Redesigning a minibinder against riboflavin kinase

The target was riboflavin kinase from a Rhodospirillaceae bacterium: MQNKMLTGRITTGLGKAAGFMDVEWANQAFCDILGQLPFPGTVNVKLSSNEDMKVWSCIKSVPGQLIKPPDPNWCKSFVYKAEISGKIKAAIILPDVKDYPDDQMELIASENVRERLSLEDGDQVNIEIWVDGRLD

The starting binder was: MSELERLVERIREIAERIIERGKNHPDQQAFLEFIIEFFTPENIRAILDYYAEQLDPEDLERQAERMLETLERFLEELEEEEEEEEAQ

In silico complex, binder last:
């Protein structure tokens, strides 16, 4: 298992992963990943350095844990375990869609990240990501 | 299946070339350490074998193509930087 530290800024989200939060099968999958029921909504981060964007591109090309919806009208998502600011267990949800921005990350957590860390849009945040070639 | 095997072989080849050329790029060591540790021949095979149990063949090939395209882009960037340095 390999962990990488990336830095970005809190942004108003895309809403892509937030749609999954309203669906019961996805909430159960997220609960299994986080160990707790997820806090509603996503924390959205935009990467700012070119080296971090290159690392994120590499991570995205290596599959995370696959979430395969029971309804084929929903897209697949890849999940990477993460930690926000060294304090909050989280997961990055990457929808398998063609036009997802290269510098965006959407994260879920079991608590209100913005409140706990007093974060607003534009604030810098560190994201530690665990990348594992085998997800057993 | 033979197309997937061809893609795996190409991914392995390109990753090895990135690792070898990366020795000459100390300013990109964090990125290159990721490539060295994660895109080893054993790990590439293990990742795609893991996915082969879960993805339809077309989806698996698309993921392998994405991995190859990403690595090819990085190799090209390293070559361009070397050419710029030689021209300076």
């Amino acid at each position: 298992m390999q962990n990488k530290m990336l830095t970005g800024r809190i942004t108003t989200g895309l809403g892509k992963a937030a749609g999954f939060m309203d669906v019961e099968w996805a909430n159960q999958a997220f609960c299994d990943i986080l160990g707790q029921l997820p806090f509603p909504g996503t924390v959205n981060v935009k990467l700012s350095s070119n080296e971090d964007m290159k690392v994120w591109s590499c991570i995205k090309s290596v599959p995370g844990q696959l979430i395969k919806p029971p309804d084929p009208n929903w897209c697949k998502s890849f999940v990477y375990k993460a930690e926000i600011s060294g304090k909050i267990k989280a997961a990055i949800i990457l929808p398998d869609v063609k036009d997802y921005p290269d510098d965006q990350m959407e994260l879920i957590a079991s608590e209100n990240v913005r409140e706990r860390l007093s974060l607003e849009d534009g604030d810098q945040v560190n994201i530690e990501i665990w990348v594992d070639g085998r997800l057993d | 299946m033979s197309e997937l095997e061809r893609l795996v072989e190409r991914i392995r080849e390109i990753a090895e070339r990135i690792i070898e050329r990366g020795k000459n790029h100390p300013d990109q060591q964090a990125f290159l350490e990721f490539i060295i540790e994660f895109f080893t021949p054993e790990n590439i095979r293990a990742i795609l074998d893991y996915y082969a149990e879960q993805l339809d063949p077309e989806d698996l090939e698309r993921q392998a193509e994405r991995m190859l395209e990403t690595l090819e882009r990085f190799l090209e960037e390293l070559e361009e930087e070397e050419e710029e340095e030689e021209a300076q």

All structures and outcomes here are computed predictions, not measurements, and real binding may differ.

The first variant combined E37Q in the binder's second helix with Q63Y, R73M and E77D in its fourth. Predicted affinity stayed about level. Y63 gained a hydrogen bond to the backbone of target S61, but Q37 let go of target Q2 and D77 lost the salt bridge to target K54. Gains and losses may have cancelled, and the starting sequence remained the working design.

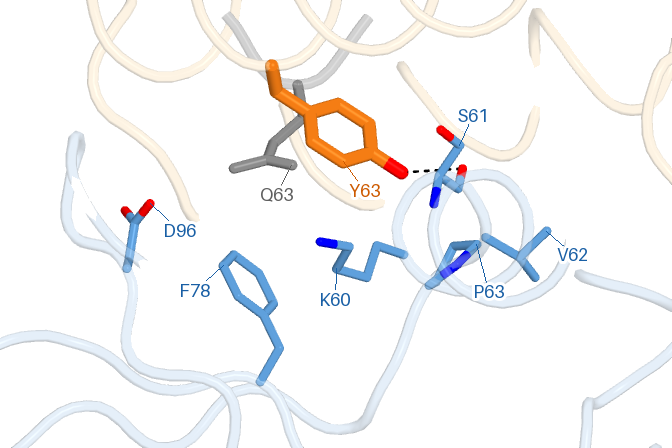
Q63Y near target S61 and F78, with the old side chain gray, the new one orange and target residues blue. In every panel, a dashed line is a polar contact in that particular model; a bond that most other predictions lack is treated as absent in the text.

F34K, in the second helix, came out behind in the prediction. The phenylalanine had rested against target K4, C58, I59 and V131, whereas the lysine variant could not be placed reliably. A charge probably suits this largely hydrophobic patch poorly.

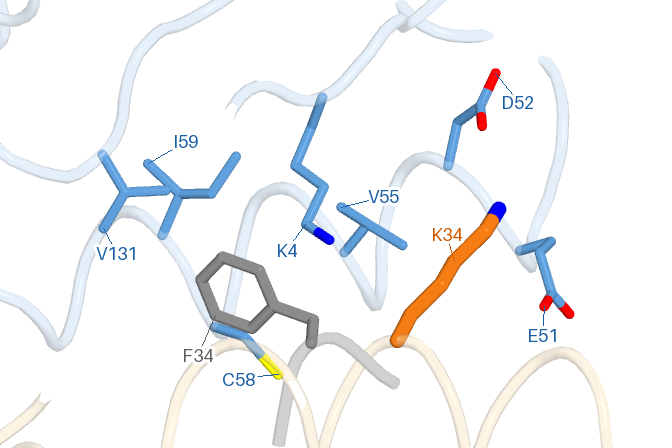
F34K beside target K4, C58, I59 and V131.

F31A, E33D and F38Y in the second helix, with E61R in the fourth, made the binder more likely to bind, by the model. The new hydroxyl allowed Y38 a hydrogen bond to the backbone of target V131. A31 still touched target K54 but gave up E51 and C58, while D33 and R61 had no lasting contacts. No replacement can be credited alone, and all four entered the working design.

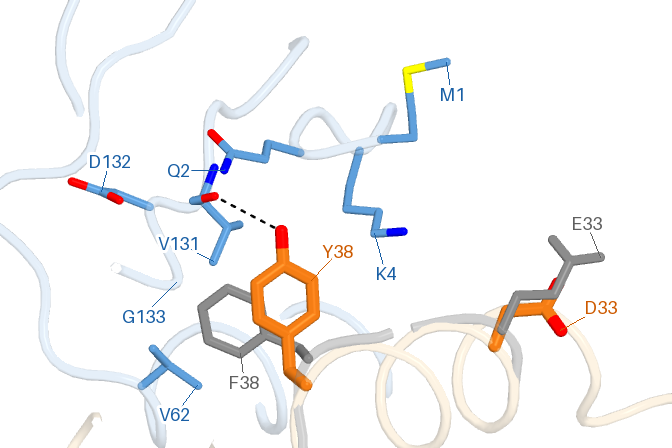
F38Y and E33D, with target Q2, V131 and G133.

With D27Q, F34W, A46S and F74R, the modelled interaction got much weaker. No dependable placement emerged. Binder F34 had covered the hydrophobic patch and F74 had leaned on target K54, while D27 and A46 only grazed the target. Disturbing the aromatic positions is therefore a plausible but unproven cause.

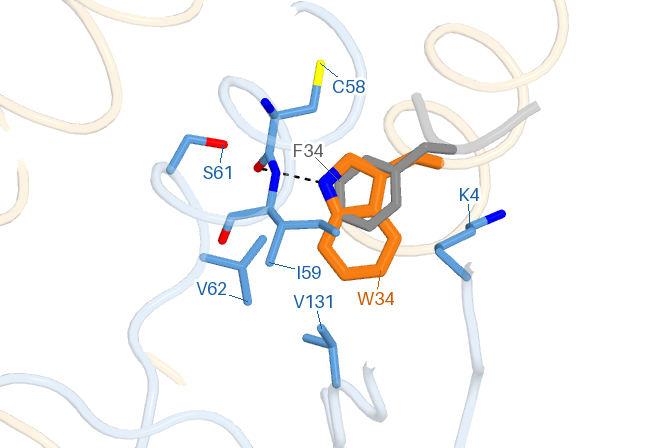
F34W beside target C58, I59, V62 and V131.

Q54R, in the third helix, gave much higher predicted affinity and was kept. Its backbone hydrogen bond with target K68 persisted, so the local contacts do not explain the gain. Elsewhere, binder N43 and A46 reached D136 at the target's C-terminus, and Y38 lost its bond to target V131. The helix may have settled better against the target's tail.

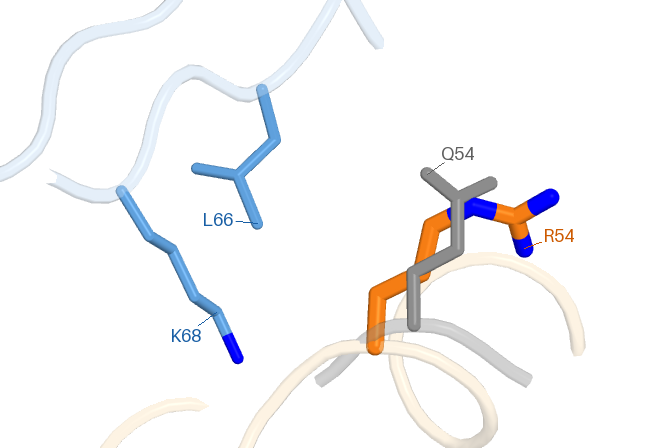
Q54R beside target L66 and K68.

The predicted effect of N43H, A46W, I47F and T70L was strongly negative. In the third helix, N43 had hydrogen-bonded to the backbone of target G133, L135 and D136, whereas histidine only brushed G133. W46, F47 and L70 all still met the target, suggesting that added hydrophobic bulk could not replace those bonds.

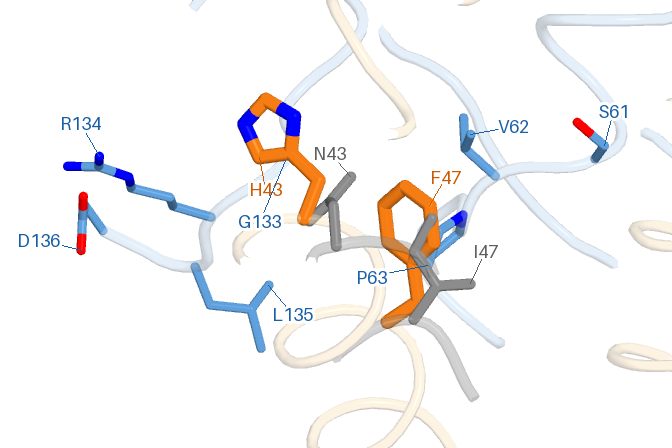
N43H and I47F near target V62, P63 and G133 to D136.

E37Q, now on its own, came out far behind in the prediction. Glutamine kept the hydrogen bond to target Q2, but binder Y38 left target R134, and N43 lost its bonds to target L135 and D136. In this working design, the negative charge may have helped position the tail through R134.

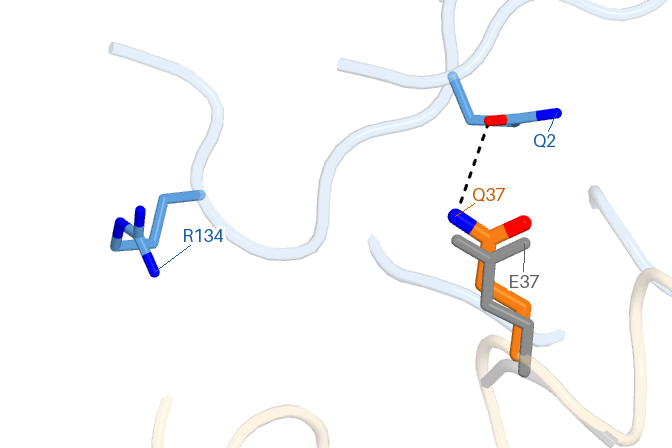
E37Q with target Q2 and R134.

A31M lowered predicted affinity. Methionine touched target K54 as alanine had, but along the same helix I35 lost target C58 and E37 lost its bond to target Q2. Despite new contacts elsewhere, the longer side chain may have unsettled this helix.

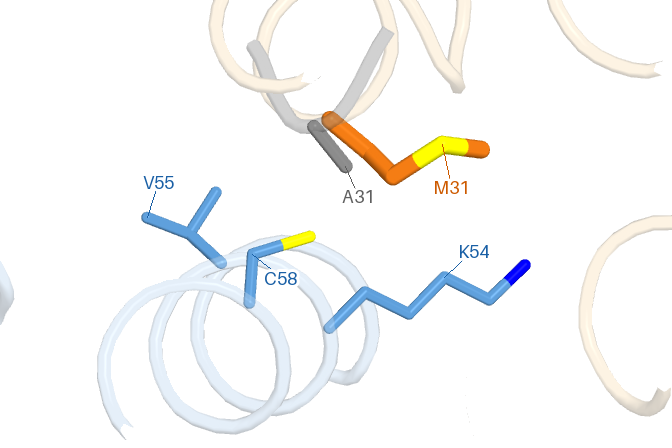
A31M beside target K54, V55 and C58.

R54M with D59E left the binder much less likely to bind, by the model. M54 lay against target L66 without the backbone bond to K68. In the fourth helix, E59 formed a salt bridge with target K68, where D59 had paired with K76. Either change of partner could have been responsible.

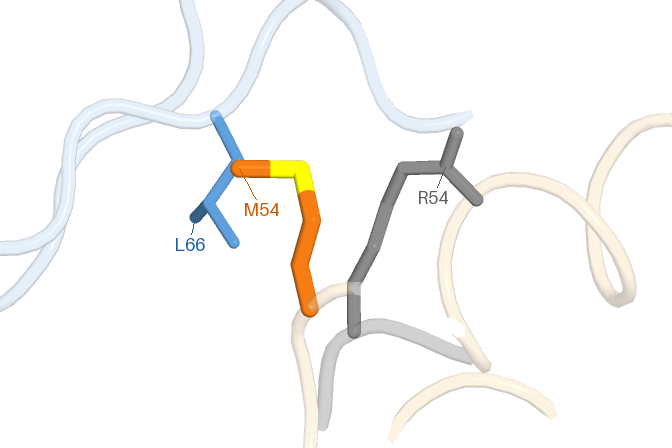
R54M beside target L66.

L55Q, in the loop after the third helix, and R66I, in the fourth helix, greatly weakened the modelled interaction. Residue 55 moved from target K76 to L66, isoleucine could not maintain the salt bridge to target D96, and the binder shifted position. The original pair may have steadied this end of the interface.

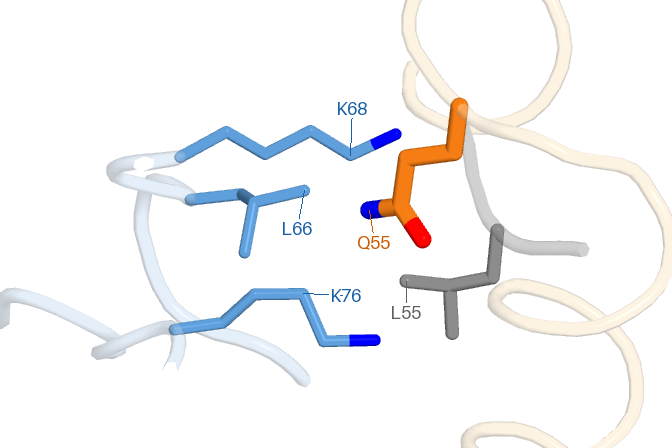
L55Q near target L66, K68 and K76.

For D27H with E77Q, the predicted effect was negative. Loop residue 27 had little contact either way. In the fourth helix, Q77 offered target K54 only a hydrogen bond in place of a salt bridge, which suggests that the lysine prefers a charged partner.

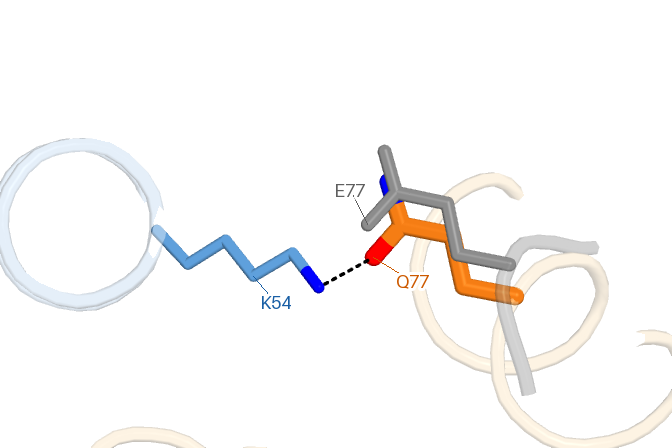
E77Q beside target K54.

A variant carrying A31L, R54K, D59N and E81F had much lower predicted affinity. Binder residues 31 and 54 kept their contacts, and F81 found no steady partner. Neutral N59 lost the salt bridge to target K76, a reasonable suspect, though its effect was not isolated.

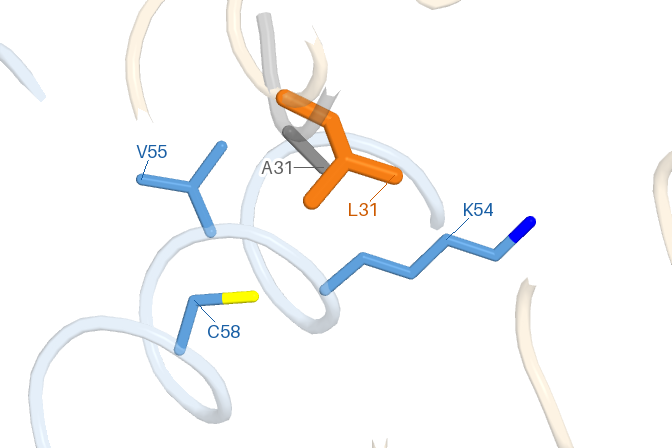
A31L beside target K54, V55 and C58.

Q28V with Y51E fell far behind in the prediction. Valine in the loop could not reproduce the glutamine's hydrogen bond to target K54. In the third helix, Y51 had spanned target P63 and F78, but glutamate reached only P63. Those nonpolar residues probably favor a ring over a charge.

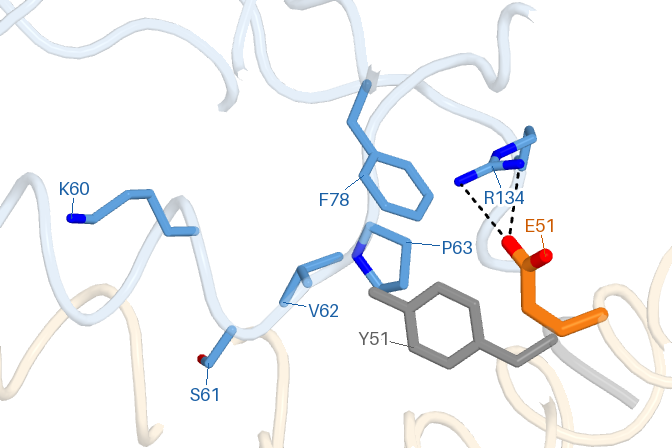
Y51E near target P63 and F78.

E83A, near the end of the fourth helix, left predicted affinity essentially unchanged and was not adopted. Neither side chain held a contact with the target, which probably explains the indifference.

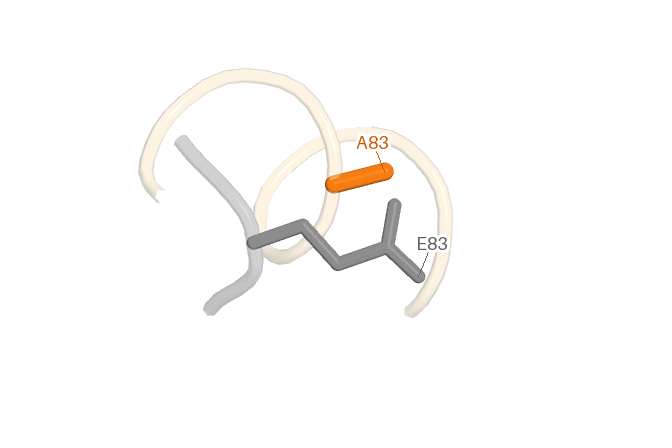
E83A, with no target residue close enough to draw.

After A30E and Y51L, the modelled interaction was much weaker. In the second helix, E30 brought a negative charge close to target E51 and D52, where repulsion would be expected. L51 kept target P63 but lost F78, hinting that hydrophobicity without the tyrosine's reach is insufficient.

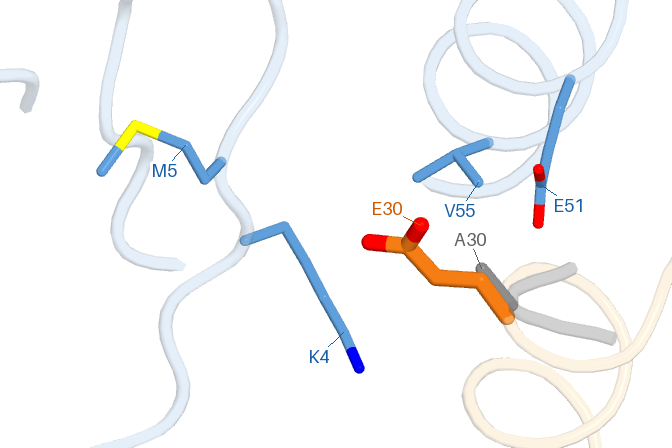
A30E near target E51 and V55.

I35V and A46L together had a strongly negative predicted effect. The shorter V35, in the second helix, scarcely reached target C58. L46 met target R134 instead of L135 and D136, and binder N43 lost its bonds to those two residues. A small side chain at 46 may leave room for the tail.

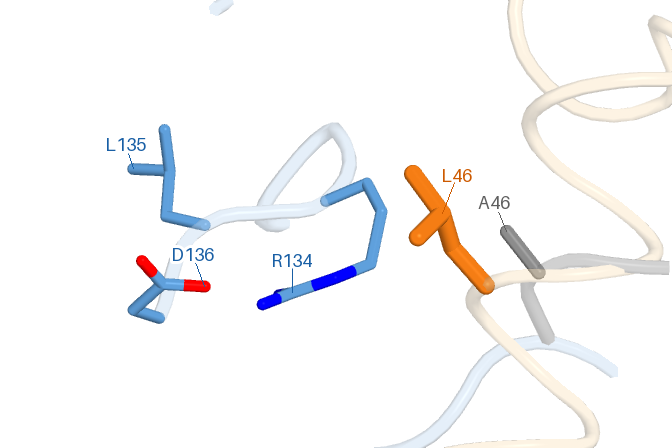
A46L beside target R134, L135 and D136.

By the model, I35F was much less likely to bind. The ring still touched target C58, but binder Y38 lost target G133 and R134, and N43 lost its bond to target G133. The extra bulk seems to have disturbed contacts beyond its own site.

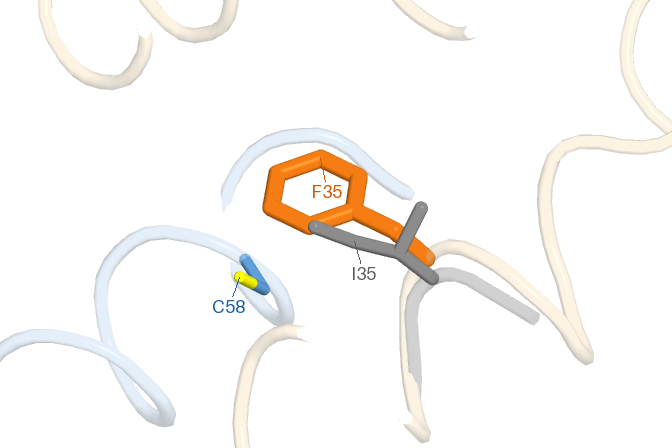
I35F beside target C58.

L60F and Q63K, both in the fourth helix, came out ahead in the prediction and joined the working design. Residue 63 traded contact with target F78 for a hydrogen bond to the backbone of target K60. Binder Y51 gained a bond to the backbone of target S61, and L55 reached target F78. F60 had no steady contact, so K63 is the likelier contributor, although neither was tried alone.

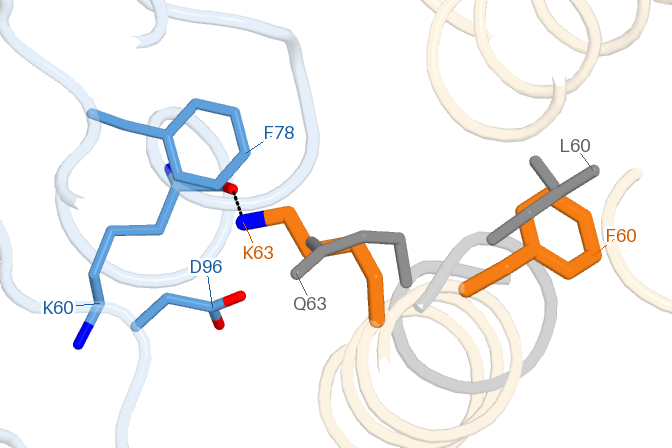
Q63K and L60F, with target K60, F78 and D96.

With D27T and A31L, predicted affinity was lower. T27 only grazed target E51, as aspartate had. L31 added contact with target V55, but binder Q28 lost target K54 and I35 lost target C58. As with methionine, a larger residue at 31 may have displaced its neighbors.

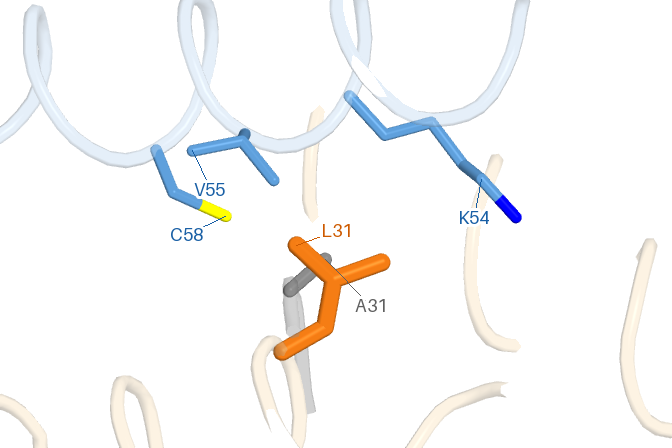
A31L with target K54, V55 and C58.

The best design carried F31A, E33D, F38Y, Q54R, L60F, E61R and Q63K, and came out far ahead of the start in the prediction: MSELERLVERIREIAERIIERGKNHPDQQAALDFIIEYFTPENIRAILDYYAERLDPEDFRRKAERMLETLERFLEELEEEEEEEEAQ

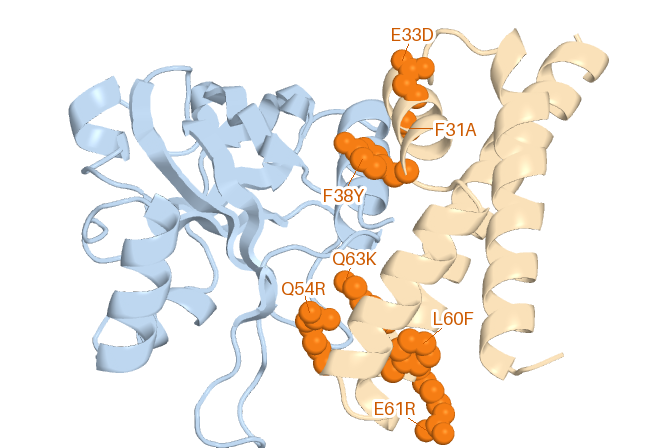
The final complex, with the target pale blue, the binder pale orange and side chains that differ from the start as orange spheres.

For this target, the predictions favor a closely fitted hydrophobic center. Binder F34 covers target C58, I59, V62 and V131, with medium-sized I35 beside it, while I47 lies on target V62 and P63 and aromatic Y51 spans target P63 and F78. The target's tail is held by binder Y38, a small A46 and the amide of N43, which bonds to its backbone.

Around that center, the predictions favor arginine at binder position 54, hydrogen-bond donors at 28 and 63, and acidic residues at 37, 59 and 77, facing target Q2, K76 and K54 respectively. They disfavor lysine at binder position 34, extra bulk at 31 or 35, and loss of the charge at 37. Less certainly, because these replacements came in combinations, they also disfavor bulk at 46, loss of the ring at 51, and an acid at 30 beside target E51 and D52.